Substitutions in an antibody Fv against a TPR repeat-containing protein

The target was a TPR repeat-containing protein from Desulfatibacillum aliphaticivorans.

Target sequence: MLGKFDQAEPLYKRAMQITEKTYGRNNPNTANVLFNTGLLCYSRKEYKKAVELVAEATDIMEKTLGADHPETIRYKDNLKNLRKMMD

Starting heavy (HC) and light (LC) chains, each numbered sequentially: VH: QVQLVQSGAEVKKPGSSVKVSCKASGGTFSNYAISWVRQAPGQGLEWMGGILPIFRATNYAQKFQGRVTITADESTSTAYMELSSLRSEDTAVYYCARNRGSFDDSRGFFTASFGIWGQGTTVTVSS VL: QSALTQPASVSASPGQSITISCTGTSSDVVFFDYVSWYQQHPGKAPKLLIFDVSKRPSGVSHRFSGSKSGNTASLTISGLQAEDEADYYCASADAEFRGVFGTGTKVTVL

Here is the predicted structure of the unmutated complex.
């Protein structure tokens, strides 16, 4: 049962189901969905979940596009900043 | 009040690129998502992509993936949309639009609620 | 395919009410709790009328109201006036957080 108050989790579940079916787990598009879901969690003050999702997205980007790719660097920078905010 | 002012009209040849700017004034920039929406003559609105500047988080319509690059400069409060490999069917008015709510509002980035619009930039692609 | 389907046109006389539908193709395409509506007069940029299904921004007439049921959102214009003659678009996002606009509805005031 999903209400308006729990909109982050329904969006996450639906987005991941579709994305994994379409692209598979190890794909930059899947990483982008995880990254954006992490930002949604952050906006709802769910900071631990946000860091988990962005870290997973970053790992996928490193494995698919490589550590030196501009998009991977951007993900890493955001992950670093999010972790600082938890401290 | 917040205003979005776009760069002027462009006439381009097929195969070239165009970069349209969108300068925000009168408010905070980095926490508000900026989208780019185009409208070909006599046609409906078409979402191209967007950016949340504080995280440089981007998302693009599948149709434009690989041809569009959206960026933001926080120091000048300006978003940019660059469309490459132009074709005649890219002739359109290009709008930037800012989300109504800031990202700190838990639904601002993900609601596609475009509260403030630029005046539009006409791009004409002809040989 | 991500799409929001609207009727191509709707017409009514001044003072009447009209309703414009916006229907998603599947639950994996549209986040219906985030539907917004836009009014566009010829040659002008769109203007936000309704966000989050039913909420009006400051300055938008109470004649405009929004609702949803299932995968269909609706915009109602009550007390139709000549200046309401315009194109109307719904918008939402798909499961990958991409924006999606409806096909557009031309409203004609008779």
């Amino acid at each position: 049962m999903l209400g308006k108050f729990d909109q982050a989790e329904p969006l996450y579940k639906r987005a991941m189901q579709i994305t994994e079916k379409t692209y598979g787990r190890n794909n930059p598009n899947t990483a982008n969905v995880l990254f954006n879901t992490g930002l949604l969690c952050y906006s709802r003050k769910e900071y631990k979940k946000a860091v988990e999702l962005v870290a997973e997205a970053t790992d996928i980007m490193e494995k698919t596009l490589g550590a030196d790719h501009p998009e991977t660097i951007r993900y890493k920078d955001n992950l670093k900043n999010l972790r600082k905010m938890m401290d | 009040q917040v205003q979005l002012v776009q760069s002027g009209a462009e006439v381009k040849k097929p195969g070239s690129s165009v970069k349209v700017s969108c300068k925000a004034s009168g408010g905070t920039f980095s926490n508000y998502a900026i989208s780019w929406v185009r409208q070909a003559p006599g046609q409906g609105l078409e979402w191209m992509g967007g950016i949340l500047p504080i995280f440089r988080a981007t998302n693009y319509a599948q149709k434009f993936q690989g041809r569009v690059t959206i960026t933001a400069d926080e120091s000048t409060s300006t978003a940019y949309m660059e469309l490459s490999s132009l074709r005649s069917e890219d002739t359109a008015v290009y709008y930037c639009a800012r989300n109504r709510g800031s990202f700190d509002d838990s639904r601002g980035f993900f609601t596609a609620s475009f509260g403030i619009w630029g005046q539009g930039t006409t791009v004409t692609v002809s040989s | 395919q991500s799409a929001l389907t609207q009727p191509a046109s709707v017409s009514a006389s001044p003072g009447q009410s009209i309703t414009i539908s916006c229907t998603g193709t599947s639950s994996d395409v549209v986040f219906f709790d985030y539907v917004s509506w836009y009014q566009q007069h010829p040659g002008k940029a769109p203007k936000l009328l309704i966000f989050d299904v039913s909420k009006r921004p400051s300055g938008v007439s109470h004649r405009f109201s929004g609702s949803k049921s299932g995968n269909t959102a609706s915009l109602t214009i009550s007390g139709l006036q000549a200046e309401d003659e315009a194109d109307y678009y719904c918008a939402s996002a798909d499961a990958e957080f991409r924006g999606v606009f409806g096909t557009g509805t031309k409203v004609t005031v008779l």

All structures and binding outcomes here were computed predictions, not measurements.

The first variant, HC R56T, replaced a CDR-H2 arginine that formed a salt bridge with target D77. Relative to the starting design, it was predicted to strongly disfavor complex formation. No reliable pose emerged, but threonine is short and uncharged, so losing the ion pair was a plausible cause.

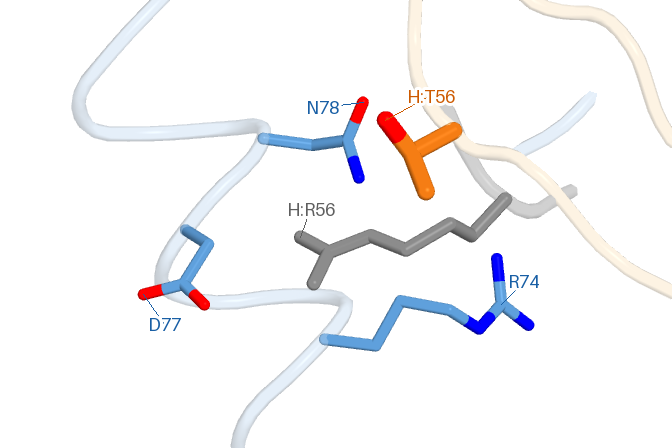
HC R56T with target R74, D77 and N78, showing the old side chain in gray, the new one in orange and target residues in blue. Each close-up shows one of several predicted models, with close polar atoms joined by dashes; the text goes by what most predictions agree on, which may be fewer bonds.

HC A57L and LC D28M came together, replacing an alanine that rested on target F35 and an aspartate that lay against target I18. In predicted binding, this variant was badly impaired. It could not be placed with confidence, and the effects of the two substitutions could not be separated.

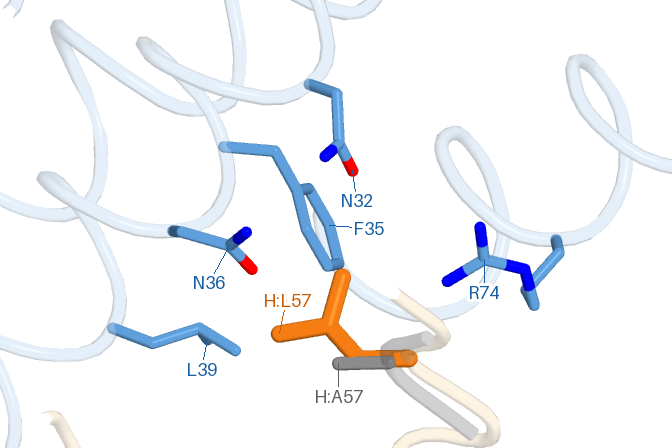
HC A57L, laid onto the earlier design's pose, with target N32, F35, N36, L39 and R74.

HC F55Y added a hydroxyl to a ring that packed against target L39, Y42, N78 and L82, while its backbone hydrogen-bonded to N78. The computed affinity came out far behind that of the running best, still the starting design. The pose was uncertain, though a polar group may have been costly in this largely hydrophobic patch.

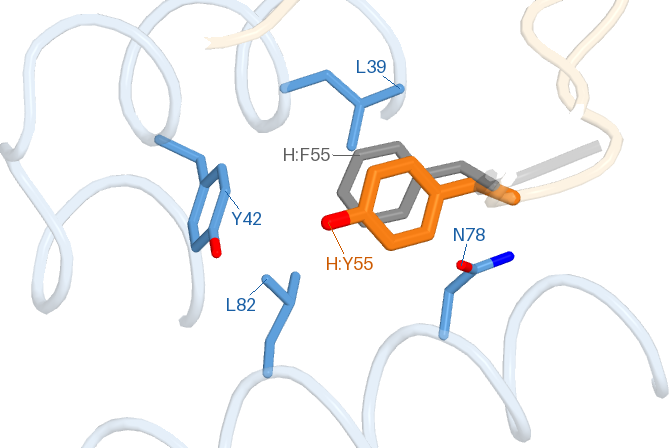
HC F55Y, laid onto the earlier design's pose, with target L39, Y42, N78 and L82.

HC F109L changed a CDR-H3 residue that only grazed target N36. It was expected to weaken the complex and was not kept. The model gave no dependable pose, and so marginal a contact did not explain the loss.

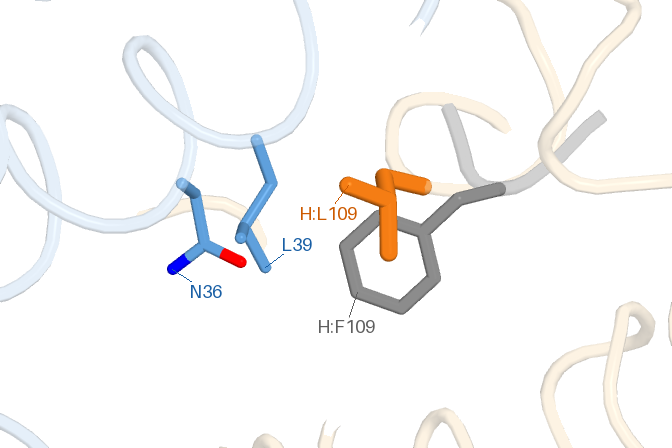
HC F109L with target N36 and L39.

The next variant paired HC D104H with LC E96Q. The aspartate just brushed target S43, while the CDR-L3 glutamate hydrogen-bonded to target Y23 and packed against Y23 and V33. Relative to the running best, the pair seemed in the model to favor complex formation, and both were carried forward. HC H104 remained at the fringe of target S43, but LC Q96 now hydrogen-bonded to target T19 and lay against T19 and N29. Elsewhere, HC T58 gained hydrogen bonds to target R74, and LC V30 met target I18. An amide, able to both donate and accept, may have suited this uncharged polar site, although neither substitution was tested alone.

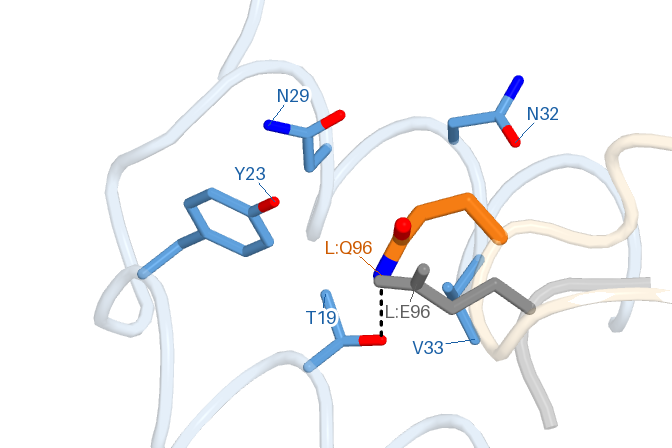
LC E96Q with target T19, Y23, N29, N32 and V33.

HC F110W enlarged a ring that had originally sat on target N36 and L40 but now only skimmed target L11 and Y12. Binding was predicted to improve, and the variant became the running best. The tryptophan packed against target N36 and hydrogen-bonded to it, HC F109 settled onto target L39, and LC V30 left target I18. The indole probably helped by keeping an aromatic face while adding a donor that phenylalanine lacks.

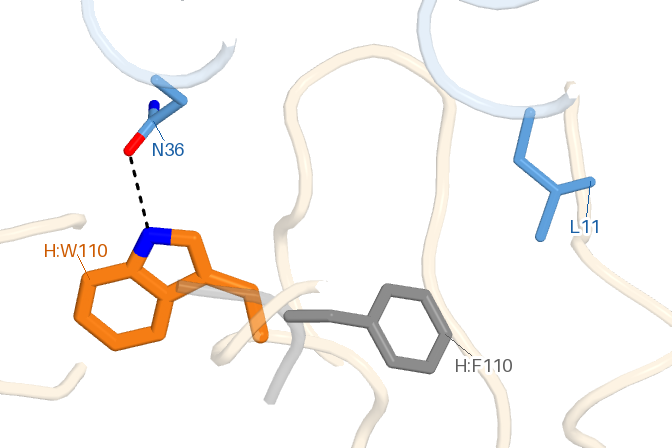
HC F110W with target L11 and N36.

HC S106I, at a serine lying against target F5, was combined with HC W110F, which removed the indole bonded to target N36. The modeled affinity fell far behind that of the running best. No trustworthy pose was found. The reversion presumably gave back the preceding gain, and the size of the drop suggested that isoleucine added a cost of its own.

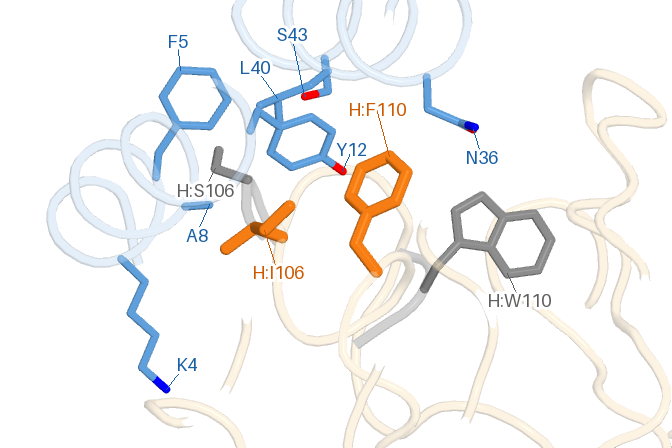
HC S106I and HC W110F, laid onto the earlier design's pose, with target residues including F5, Y12, N36 and L40.

HC R56Q was tried with LC Q96S. By this point the arginine made only glancing contact with target R74, whereas the glutamine hydrogen-bonded to target T19, packed against T19 and N29, and made a backbone hydrogen bond to target N32. The pair was expected to weaken the complex greatly. Its geometry was unresolved. Serine may have been too short to replace the glutamine, but losing the arginine could also have mattered.

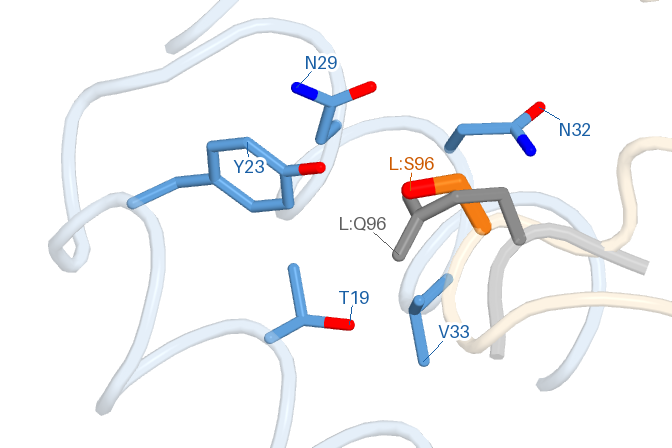
LC Q96S with target T19, Y23, N29, N32 and V33.

HC T111H altered a CDR-H3 threonine with no consistent target contact. Relative to the running best, it was predicted to favor complex formation, and it was kept. The histidine hydrogen-bonded to target N36, joining HC W110 on that residue. Target Y12 gained a backbone hydrogen bond from HC G108 and packing from HC F109 and LC F31, while HC F109 left target L39. The longer polar side chain apparently reached a partner that threonine could not, and may have helped reseat the loop.

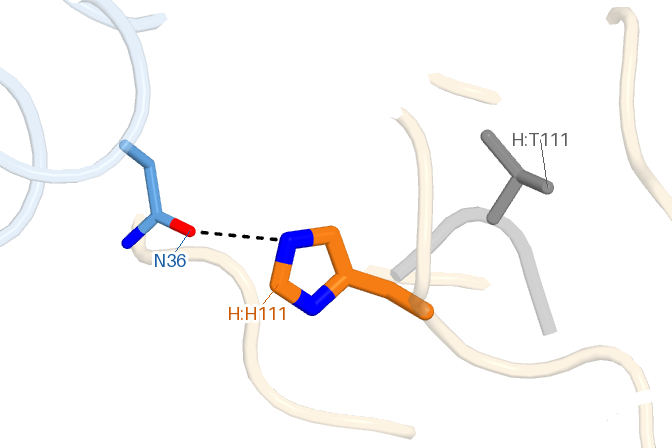
HC T111H with target N36.

HC A57M lengthened the small side chain resting on target F35. Predicted binding was severely impaired. Methionine still touched F35, and new contacts included a salt bridge from HC R56 to target D77. However, the hydrogen bonds from HC N59 to target N32 and from HC G108 to target Y12 disappeared, as did the packing of HC F103 against target S43. Extra bulk probably shifted the interface, a reading consistent with the earlier leucine variant.

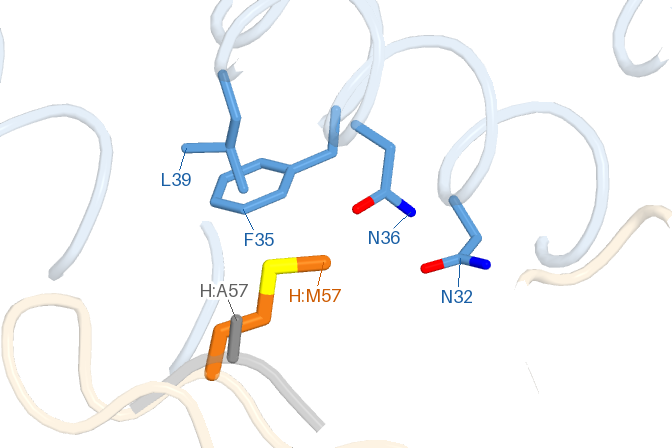
HC A57M with target N32, F35, N36 and L39.

HC F103L came with LC Q96E. The phenylalanine spanned target L39, Y42 and S43, and the glutamine engaged target T19, Y23, N29 and N32. Set against the running best, the computed affinity came out far behind. Leucine retained only target Y42, and glutamate returned to target Y23 and V33. Target Y12 lost HC G108 and HC F109 but gained a backbone hydrogen bond from HC R107. Both the smaller hydrophobic surface and the restored charge could have contributed.

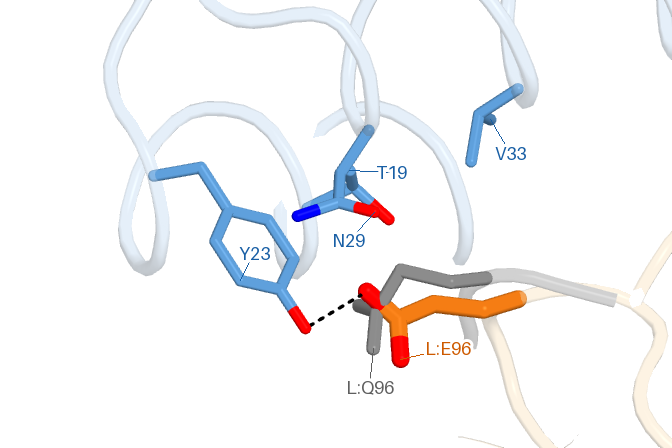
LC Q96E with target T19, Y23, N29 and V33.

In CDR-L1, LC S27G and LC F31W replaced a serine that scarcely reached target I18 and a ring seated on target L11, Y12 and A15. Together they were expected to weaken the complex. Glycine stayed marginal, and tryptophan kept target L11 and Y12 but not A15. LC V30 also lost target A15, LC D33 lost target L11, and LC A95 lost its backbone hydrogen bond to target T19. The larger ring may have displaced its neighbors, or the glycine may have loosened the loop.

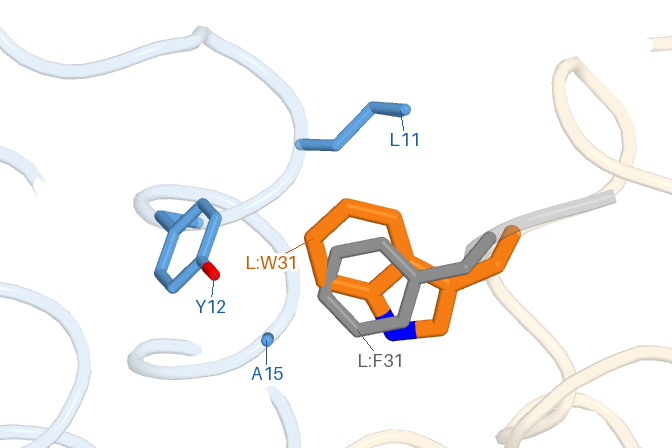
LC F31W with target L11, Y12 and A15.

HC G108S added a side chain where glycine made a backbone hydrogen bond to target Y12. Relative to the running best, it appeared in the model to disfavor complex formation strongly. Serine found no stable contact, HC F109 came off target Y12, and LC V30 and LC F31 came off target A15, with the valine moving to target I18. The loop probably needed glycine's small size or backbone freedom to hold its arrangement.

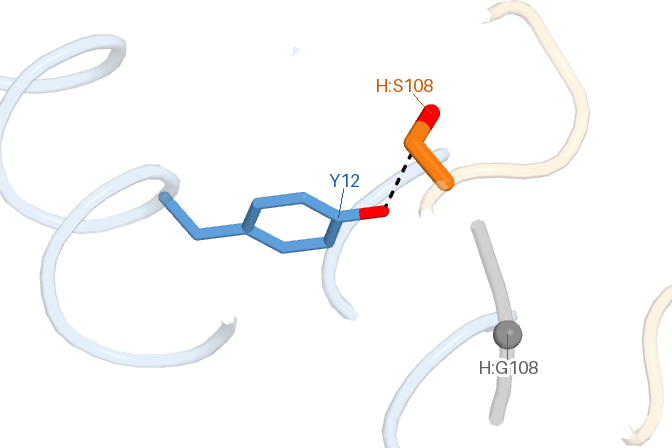
HC G108S with target Y12, the old binder laid onto the new pose.

HC G108R put a long, charged side chain on the same glycine beside target Y12. Binding was computed to be impaired, though less than with serine. Arginine had no lasting target contact either, and light-chain contacts with target L11, T19 and Y23 were lost, while HC F55 gained packing against target N78 and LC V30 against target I18. This again suggested a need for glycine, but the contacts did not clearly explain why the larger residue cost less.

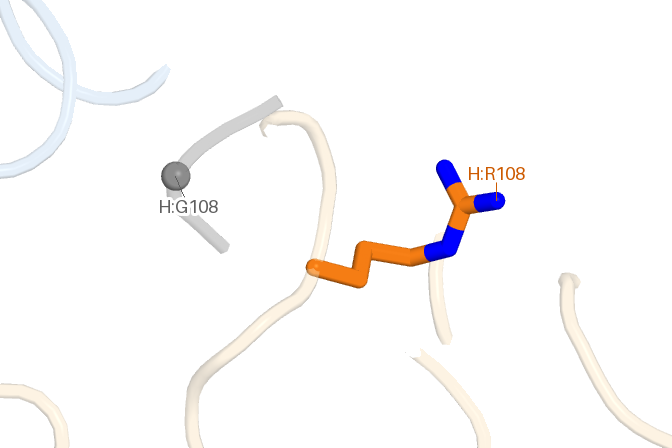
HC G108R, the old binder laid onto the new pose, with no target residue near enough to draw.

LC Q96L removed the amide that hydrogen-bonded to target T19 and lay among T19, Y23 and N29. The predicted affinity ended up far behind that of the running best. Leucine still packed against target Y23 and N29, but the position's hydrogen bonds to target T19 and N32 were gone, along with those from LC A95 and HC N59 to the same two residues. Similar bulk was apparently no substitute for polar bonding.

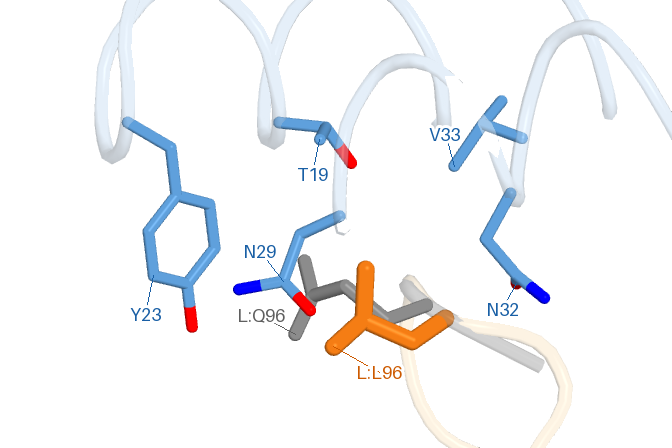
LC Q96L with target T19, Y23, N29, N32 and V33.

HC F55W enlarged the residue that packed against target L39 and Y42 and made a backbone hydrogen bond to target N78. It was expected to weaken the complex. Tryptophan preserved those interactions and added packing against target N78, L82 and M85, so the contacts did not account for the result. Taken with the tyrosine variant, it suggested a preference for a compact, wholly nonpolar ring.

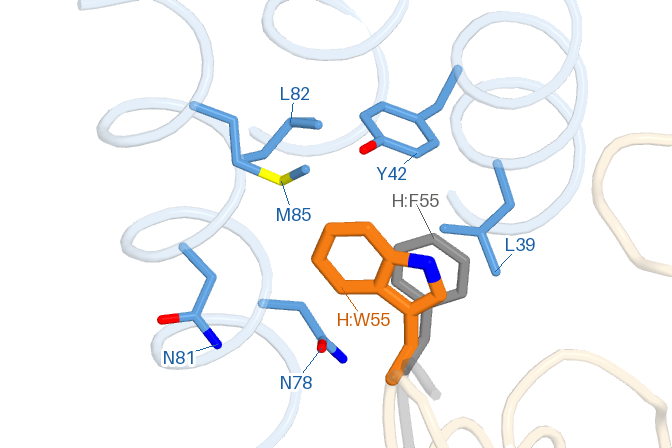
HC F55W with target L39, Y42, N78, N81, L82 and M85.

The best design overall was the one reached with HC T111H, which also carried HC D104H, HC F110W and LC E96Q. Its interface was modeled with confidence, and its predicted binding was far better than that of the starting design.

Final sequence: VH: QVQLVQSGAEVKKPGSSVKVSCKASGGTFSNYAISWVRQAPGQGLEWMGGILPIFRATNYAQKFQGRVTITADESTSTAYMELSSLRSEDTAVYYCARNRGSFHDSRGFWHASFGIWGQGTTVTVSS VL: QSALTQPASVSASPGQSITISCTGTSSDVVFFDYVSWYQQHPGKAPKLLIFDVSKRPSGVSHRFSGSKSGNTASLTISGLQAEDEADYYCASADAQFRGVFGTGTKVTVL

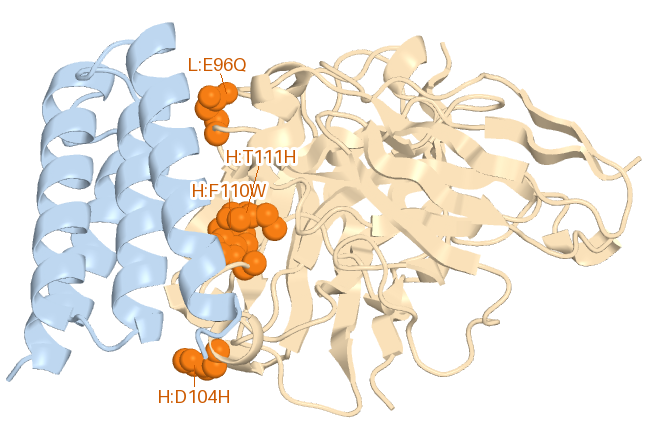
The whole final complex, with the target in pale blue, the binder in pale orange and side chains that differ from the start as orange spheres.

Against this helical surface, the predictions favored hydrogen-bonding side chains flanked by closely fitted aromatic rings. The clearest gains came from tryptophan at HC 110 and histidine at HC 111, both bonding to target N36. At LC 96 they favored glutamine, reaching target T19 and N29, while the contribution of HC H104 remained unknown. Phenylalanine was preferred at HC 55, over target L39 and Y42. It also seemed to suit HC 103 on the same patch, and LC 31 against target L11, Y12 and A15, although those two were changed only in paired substitutions.

The predictions also favored keeping two positions small: alanine at HC 57 against target F35, and glycine at HC 108 beside target Y12. They argued against adding bulk at either, enlarging or hydroxylating HC F55, or making LC 96 hydrophobic, and, in the starting design, against HC R56T and HC F109L. A larger side chain tended to pay off where it brought a new hydrogen bond, whereas extra packing alone was not enough.